Researcher: The target is precorrin-2 dehydrogenase from Enterobacteriaceae: MDHLPIFCQLRDRDCLIVGGGDVAERKARLLLDAGARLTVNALAFIPQFTAWADAGMLTLVEGPFDESLLDTCWLAIAATDDDALNQRVSEAAEARRIFCNVVDAPKAASFIMPSIIDRSPLMVAVSSGGTSPVLARLLREKTRITAAAASGPGSEIRRAVTRSGKTTVRHDG

The starting nanobody, numbered sequentially along its chain, is: DVQLQASGGGSVQAGGSLRLSCVASQNLDDRYVMGWYRQVPGSQRERVALILVRATNYAGSVEGRFTISRDNAKNSIYLQMNNLKPEDSAVYYCRAFSDGDYWGQGTQVTVSS

This is the structural model for those sequences.
Amino acid sequence: MDHLPIFCQLRDRDCLIVGGGDVAERKARLLLDAGARLTVNALAFIPQFTAWADAGMLTLVEGPFDESLLDTCWLAIAATDDDALNQRVSEAAEARRIFCNVVDAPKAASFIMPSIIDRSPLMVAVSSGGTSPVLARLLREKTRITAAAASGPGSEIRRAVTRSGKTTVRHDG
Amino acid sequence: DVQLQASGGGSVQAGGSLRLSCVASQNLDDRYVMGWYRQVPGSQRERVALILVRATNYAGSVEGRFTISRDNAKNSIYLQMNNLKPEDSAVYYCRAFSDGDYWGQGTQVTVSS
């Protein structure tokens, strides 16, 4: 296992994204949904970032990468089209013991982003270790179909959990 | 074209509670921020509470007293307003925005001492 899968609690925790384009926007949605206190640092921002900042959902820092923004962060994401910049972000995060994702460069990253199936309260994350995004999407699609089928009558997942986790919760007296 | 319908306003004494509802005419995808703004006559609309899927953002004056929630099955958001104060009196508007920007008609909230 090259990567340990975990579910992180990010509510009200500082996180940084470096990048202001479409890729950065997709990552920002995930962090905002997780409740992170998000800062986005970039030379320029697509309009969605301006709308979110005006709504108070996040903070924008316009300018070159300012590594001092990492000083309070729990996670960082390097999401620019400049590989050298992304590497600098990852190195600055590493120096601070902050997990950092680098978009499209999993070997430069200290964590990877999975494909997510959110069926609250059930959540499934699927990854092939960052080596095949297409494969991860295909497995996510099969898992989504299986989970939907398992929710039906006589679901194998439901039966398995009942037998293994709660075998004869038979405290009936 | 998306229409938003707000309801649930009314009059209540200070310390009371109200629950606002906003129904969208169609399902909005998970890029849309939805939420509530309020306006007192003569002032600009101010943000009250916003939700993106499950991520929330509250104005400081309502944090801890108001709770926003979203029910995608009903294309709806809700604002539970507890421990209401006279300064919460306003017209409350729901909004949904991403690449589009939609506003509902307001619902009046009046909190008397």

Where does it sit?

Modeller: On a mostly helical patch. Its CDR1 meets target Arg29, CDR2 meets target Asp33, Ala55 and Met57, and CDR3 meets target Gln48, Ala51 and Ala55. All structures and outcomes here are computed predictions, not measurements. Each step is compared with the reference, the best design so far.

Researcher: Binder Val53, in CDR2, packs against target Asp33. Would leucine in its place hurt the grip?

Modeller: No, predicted binding improves greatly, making this the reference. The pose shifts, and Leu53 touches target Arg29 as well as Asp33, probably helped by its longer reach.

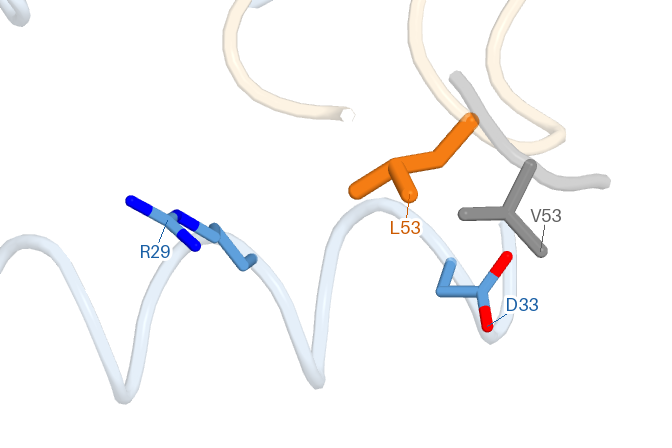
Leucine in place of Val53 beside target Arg29 and Asp33, with the old side chain gray, the new orange and the target blue. Here and below, any dashes link polar atoms that lie close in one sampled model; the description keeps to bonds found in a majority of the models.

Researcher: Binder Arg31 packs on target Arg29 and Trp52, with backbone hydrogen bonds to Gln48 and Trp52. Binder Ser98 hydrogen-bonds to target Gln48. With valine at 31 and leucine at 98, is binding tighter, looser or the same?

Modeller: Far looser, by prediction, with no reliable pose. Valine lacks arginine's reach and leucine lacks serine's hydroxyl; either could matter.

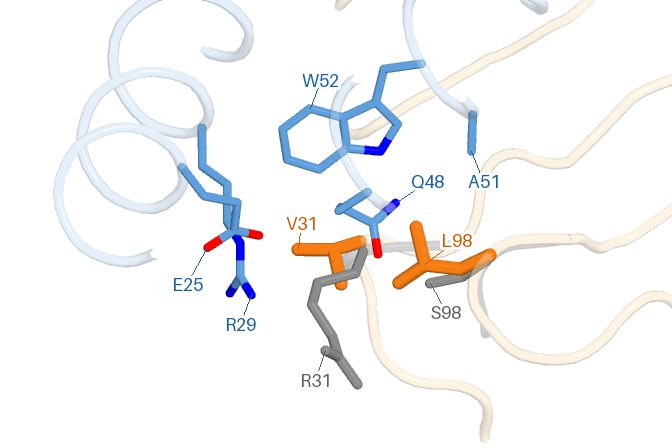
Valine at 31 and leucine at 98, overlaid on the reference pose near target Arg29, Gln48 and Trp52.

Researcher: Binder Val33 in CDR1 and Phe97 in CDR3 both touch target Ala55. Do isoleucine at 33 and tyrosine at 97 compromise recognition?

Modeller: No, predicted recognition improves, and both carry forward. Ile33 adds target Trp52, while Tyr97 only grazes Ala55. Extra nonpolar packing may help, but this step cannot separate the substitutions.

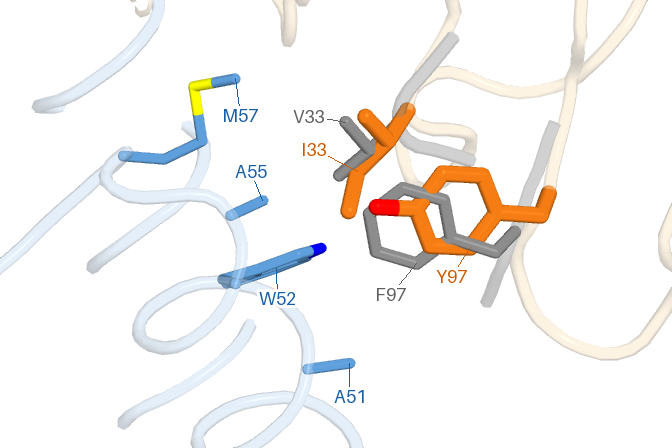
Isoleucine at 33 and tyrosine at 97 near target Trp52 and Ala55.

Researcher: Binder Leu53 now lies against target Arg29, Leu32 and Asp33. What would you expect from asparagine there?

Modeller: Expect much weaker binding. The pose moves and Asn53 merely brushes Asp33. A polar amide probably suits Leu32 and the carbon stem of Arg29 poorly.

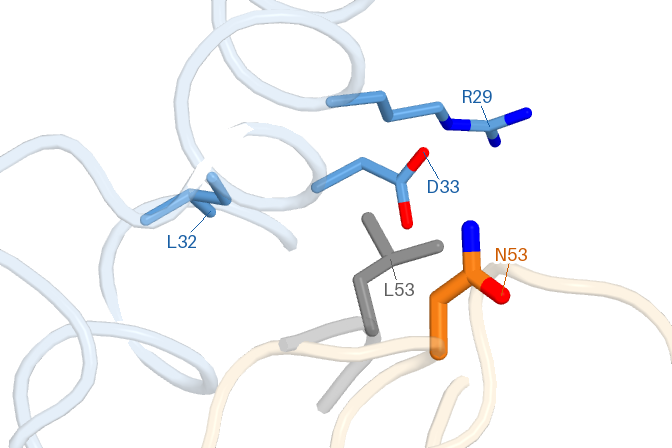
Asparagine in place of Leu53 near target Arg29, Leu32 and Asp33.

Researcher: Binder Met34, in CDR1, has no lasting target contact. Would arginine there hurt the grip?

Modeller: No, predicted binding improves, giving a new reference. Arg34 makes no lasting contact either, but the binder's framework Arg70 gains a salt bridge with target Asp33. The effect seems indirect, and the contacts do not show how it arises.

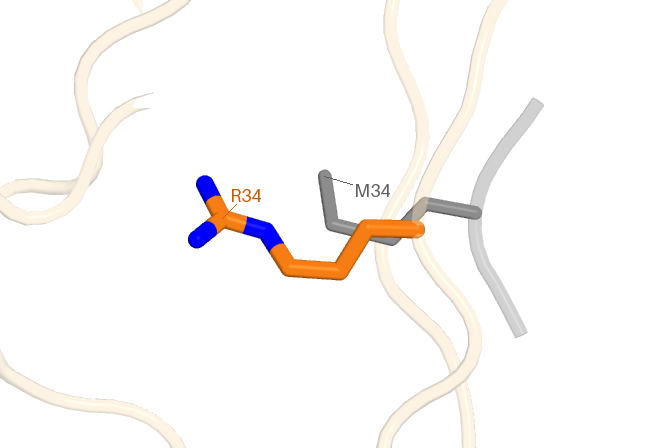
Arginine in place of Met34, with no target residue close enough to draw.

Researcher: What is your verdict on isoleucine in place of Leu53, the binder residue covering target Arg29, Leu32 and Asp33?

Modeller: Looser, in the prediction. The pose shifts, Ile53 misses Leu32, and the Arg70 salt bridge goes. Like valine, isoleucine branches next to the backbone, which probably fits less well here.

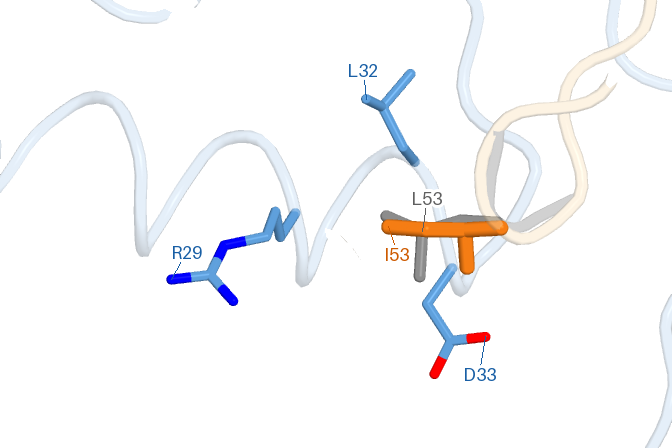
Isoleucine in place of Leu53 near target Arg29, Leu32 and Asp33, with the old binder overlaid on the new pose.

Researcher: The binder's own Ala55, in CDR2, rests on target Met57. Does proline there compromise recognition?

Modeller: Yes, predicted recognition suffers badly, and no convincing pose emerges. Proline restricts the backbone and removes its amide hydrogen, which may distort the loop.

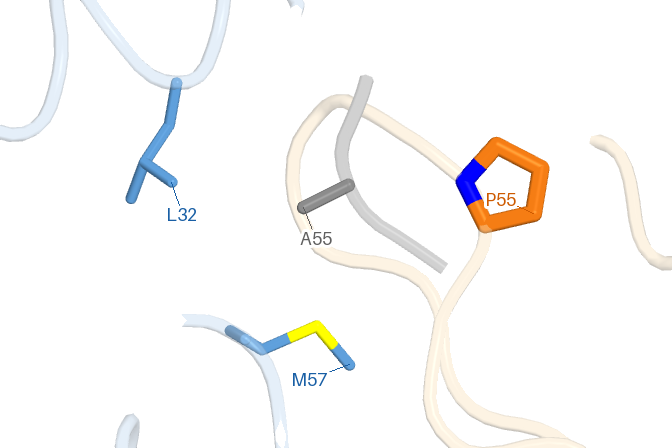
Proline in place of binder Ala55, overlaid on the reference pose near target Leu32 and Met57.

Researcher: Binder Leu52, also in CDR2, contacts target Trp52 and Met57. What would you expect from methionine?

Modeller: Expect roughly unchanged binding, so leucine stays. Met52 keeps both contacts and adds target Leu32. A flexible nonpolar chain seems to fill the space comparably.

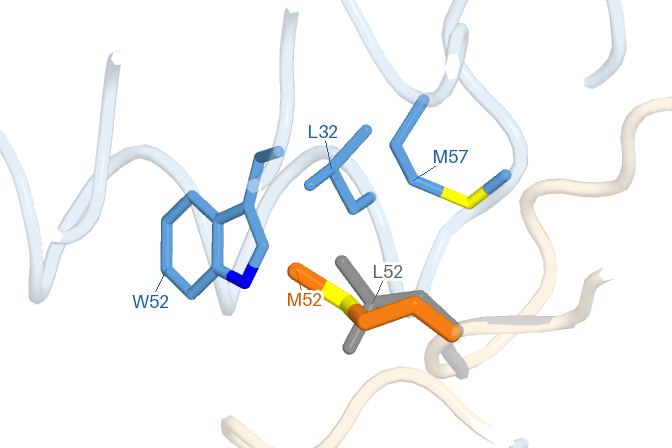
Methionine in place of Leu52 among target Leu32, Trp52 and Met57.

Researcher: Binder Asp30 grazes target Arg29. Would glutamine there, with isoleucine in place of that same Leu52, hurt the grip?

Modeller: Yes, predicted binding is much weaker, without a dependable pose. The lost charge or the altered branching could be responsible.

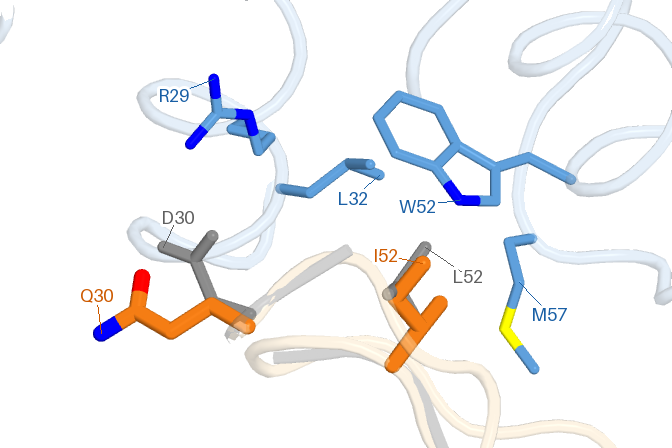
Glutamine at 30 and isoleucine at 52, overlaid on the reference pose near target Arg29, Trp52 and Met57.

Researcher: Binder Ile33 touches target Trp52 and Ala55, and binder Ala55 touches target Met57. What is the verdict on valine at 33 with serine at 55?

Modeller: Far looser, as modelled. Val33 loses Trp52. Ser55 hydrogen-bonds to the backbone of target Leu32, but Leu53 loses that residue and the Arg70 salt bridge disappears. The new bond apparently cannot compensate.

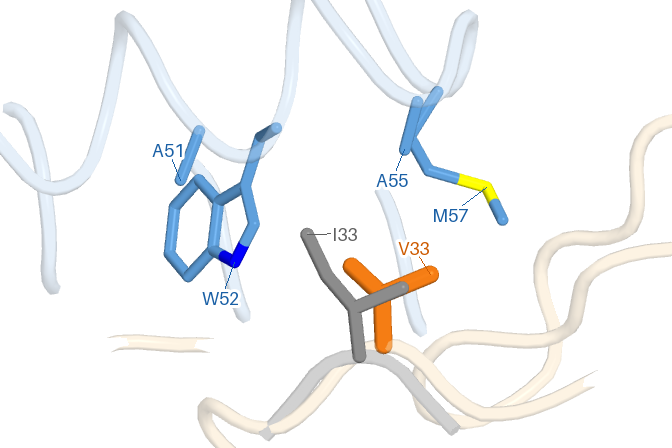
Valine in place of Ile33 near target Trp52 and Ala55.

Researcher: Binder Tyr97 only skims target Ala55. Does asparagine there compromise recognition?

Modeller: Yes, severely in the prediction, with no trustworthy pose. So light a contact does not explain this; the aromatic ring may support the binder's own structure.

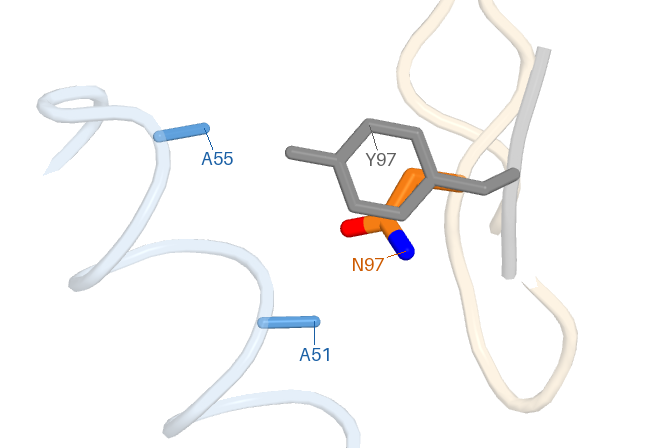
Asparagine in place of Tyr97 near target Ala51 and Ala55.

Researcher: What would you expect from valine alone in place of Ile33, the binder's contact with target Trp52 and Ala55?

Modeller: Expect weaker binding. Val33 keeps Ala55 but loses Trp52, so isoleucine's extra carbon probably matters. The drop is smaller than before, suggesting that serine at 55 added harm.

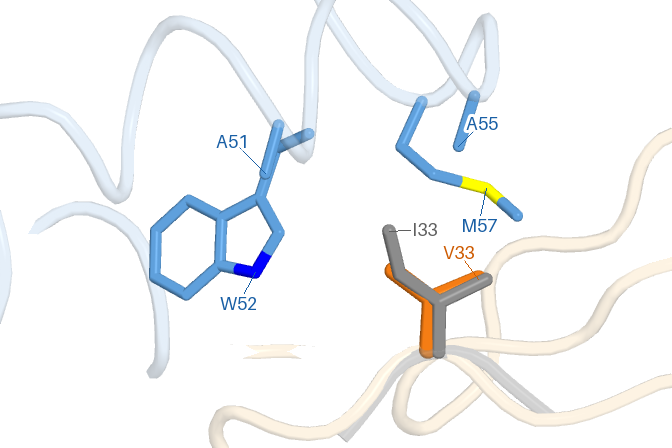
Valine in place of Ile33 beside target Ala51, Trp52, Ala55 and Met57.

Researcher: Binder Asp30 and Ile51 lightly touch target Arg29 and Met57, respectively. Would glycine at 30 and proline at 51 hurt the grip?

Modeller: Yes, predicted binding falls sharply, and no pose is convincing. Either could disturb the backbone, glycine by loosening it and proline by constraining it.

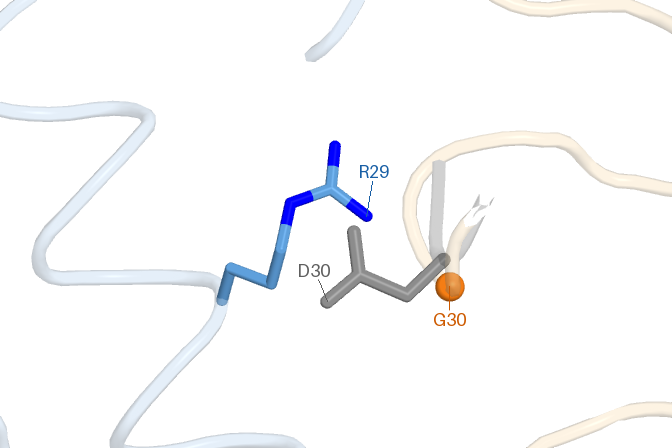
Glycine in place of Asp30 near target Arg29.

Researcher: Binder Arg31 lies on target Arg29 and Trp52, while binder Asn57 brushes target Ala55, Gly56 and Met57. Your verdict on threonine at 31 with serine at 57?

Modeller: Far looser, by prediction, with no reliable pose. Shortening Arg31 may again cost packing, though it never changes alone.

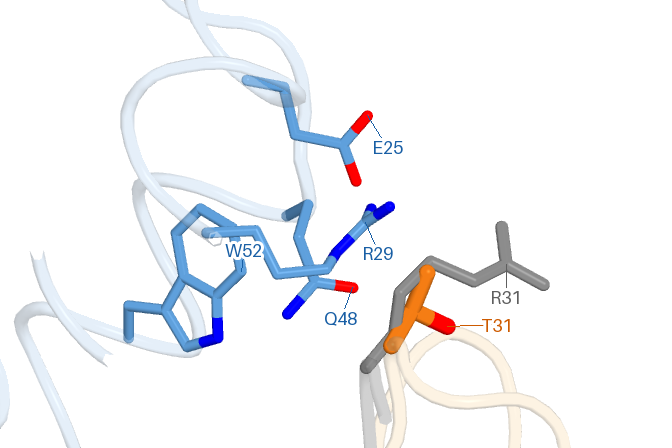
Threonine in place of Arg31 near target Arg29, Gln48 and Trp52.

Researcher: Binder Asp30 borders target Arg29, and binder Ala55 sits on target Met57. Do glutamate at 30 and phenylalanine at 55 compromise recognition?

Modeller: Yes, predicted recognition is far poorer, and the pose is uncertain. Glutamate keeps the charge, so crowding by phenylalanine is plausible but unproven.

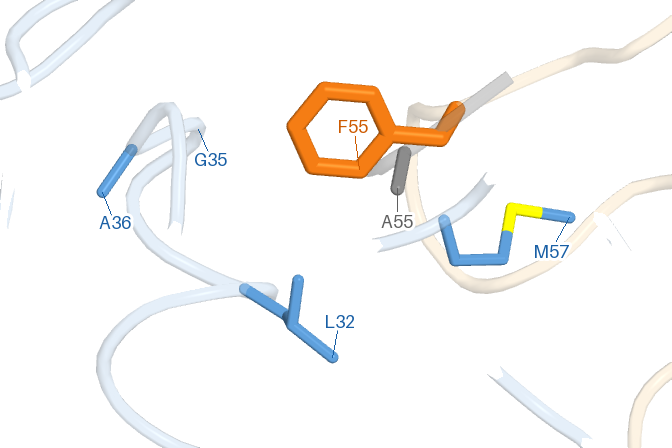
Phenylalanine in place of binder Ala55 near target Leu32, Gly35, Ala36 and Met57.

Researcher: Which design is best overall?

Modeller: The one carrying Ile33, Arg34, Leu53 and Tyr97, predicted to bind far better than the start, with a confidently modelled interface: DVQLQASGGGSVQAGGSLRLSCVASQNLDDRYIRGWYRQVPGSQRERVALILLRATNYAGSVEGRFTISRDNAKNSIYLQMNNLKPEDSAVYYCRAYSDGDYWGQGTQVTVSS

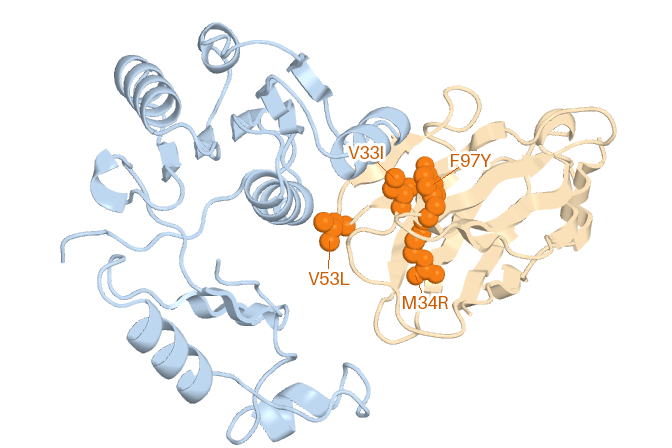
The final complex, with the target pale blue, the binder pale orange and the changed side chains as orange spheres.

Researcher: What does this target want from a binder?

Modeller: The predictions favor well-shaped nonpolar packing: binder Leu53 across target Arg29, Leu32 and Asp33, Ile33 on target Trp52 and Ala55, and leucine or methionine at 52 against target Trp52 and Met57. Around this core, binder Arg31 lies on target Trp52, Arg54 and Arg70 engage target Asp33, and Ser98 hydrogen-bonds to target Gln48. They also favor arginine at 34, an aromatic ring at 97 and alanine at 55, and disfavor valine, isoleucine or asparagine at 53, valine at 33, proline at 55 and asparagine at 97. Changes to binder Asp30 and Arg31 fare badly only in pairs, so their individual roles remain uncertain.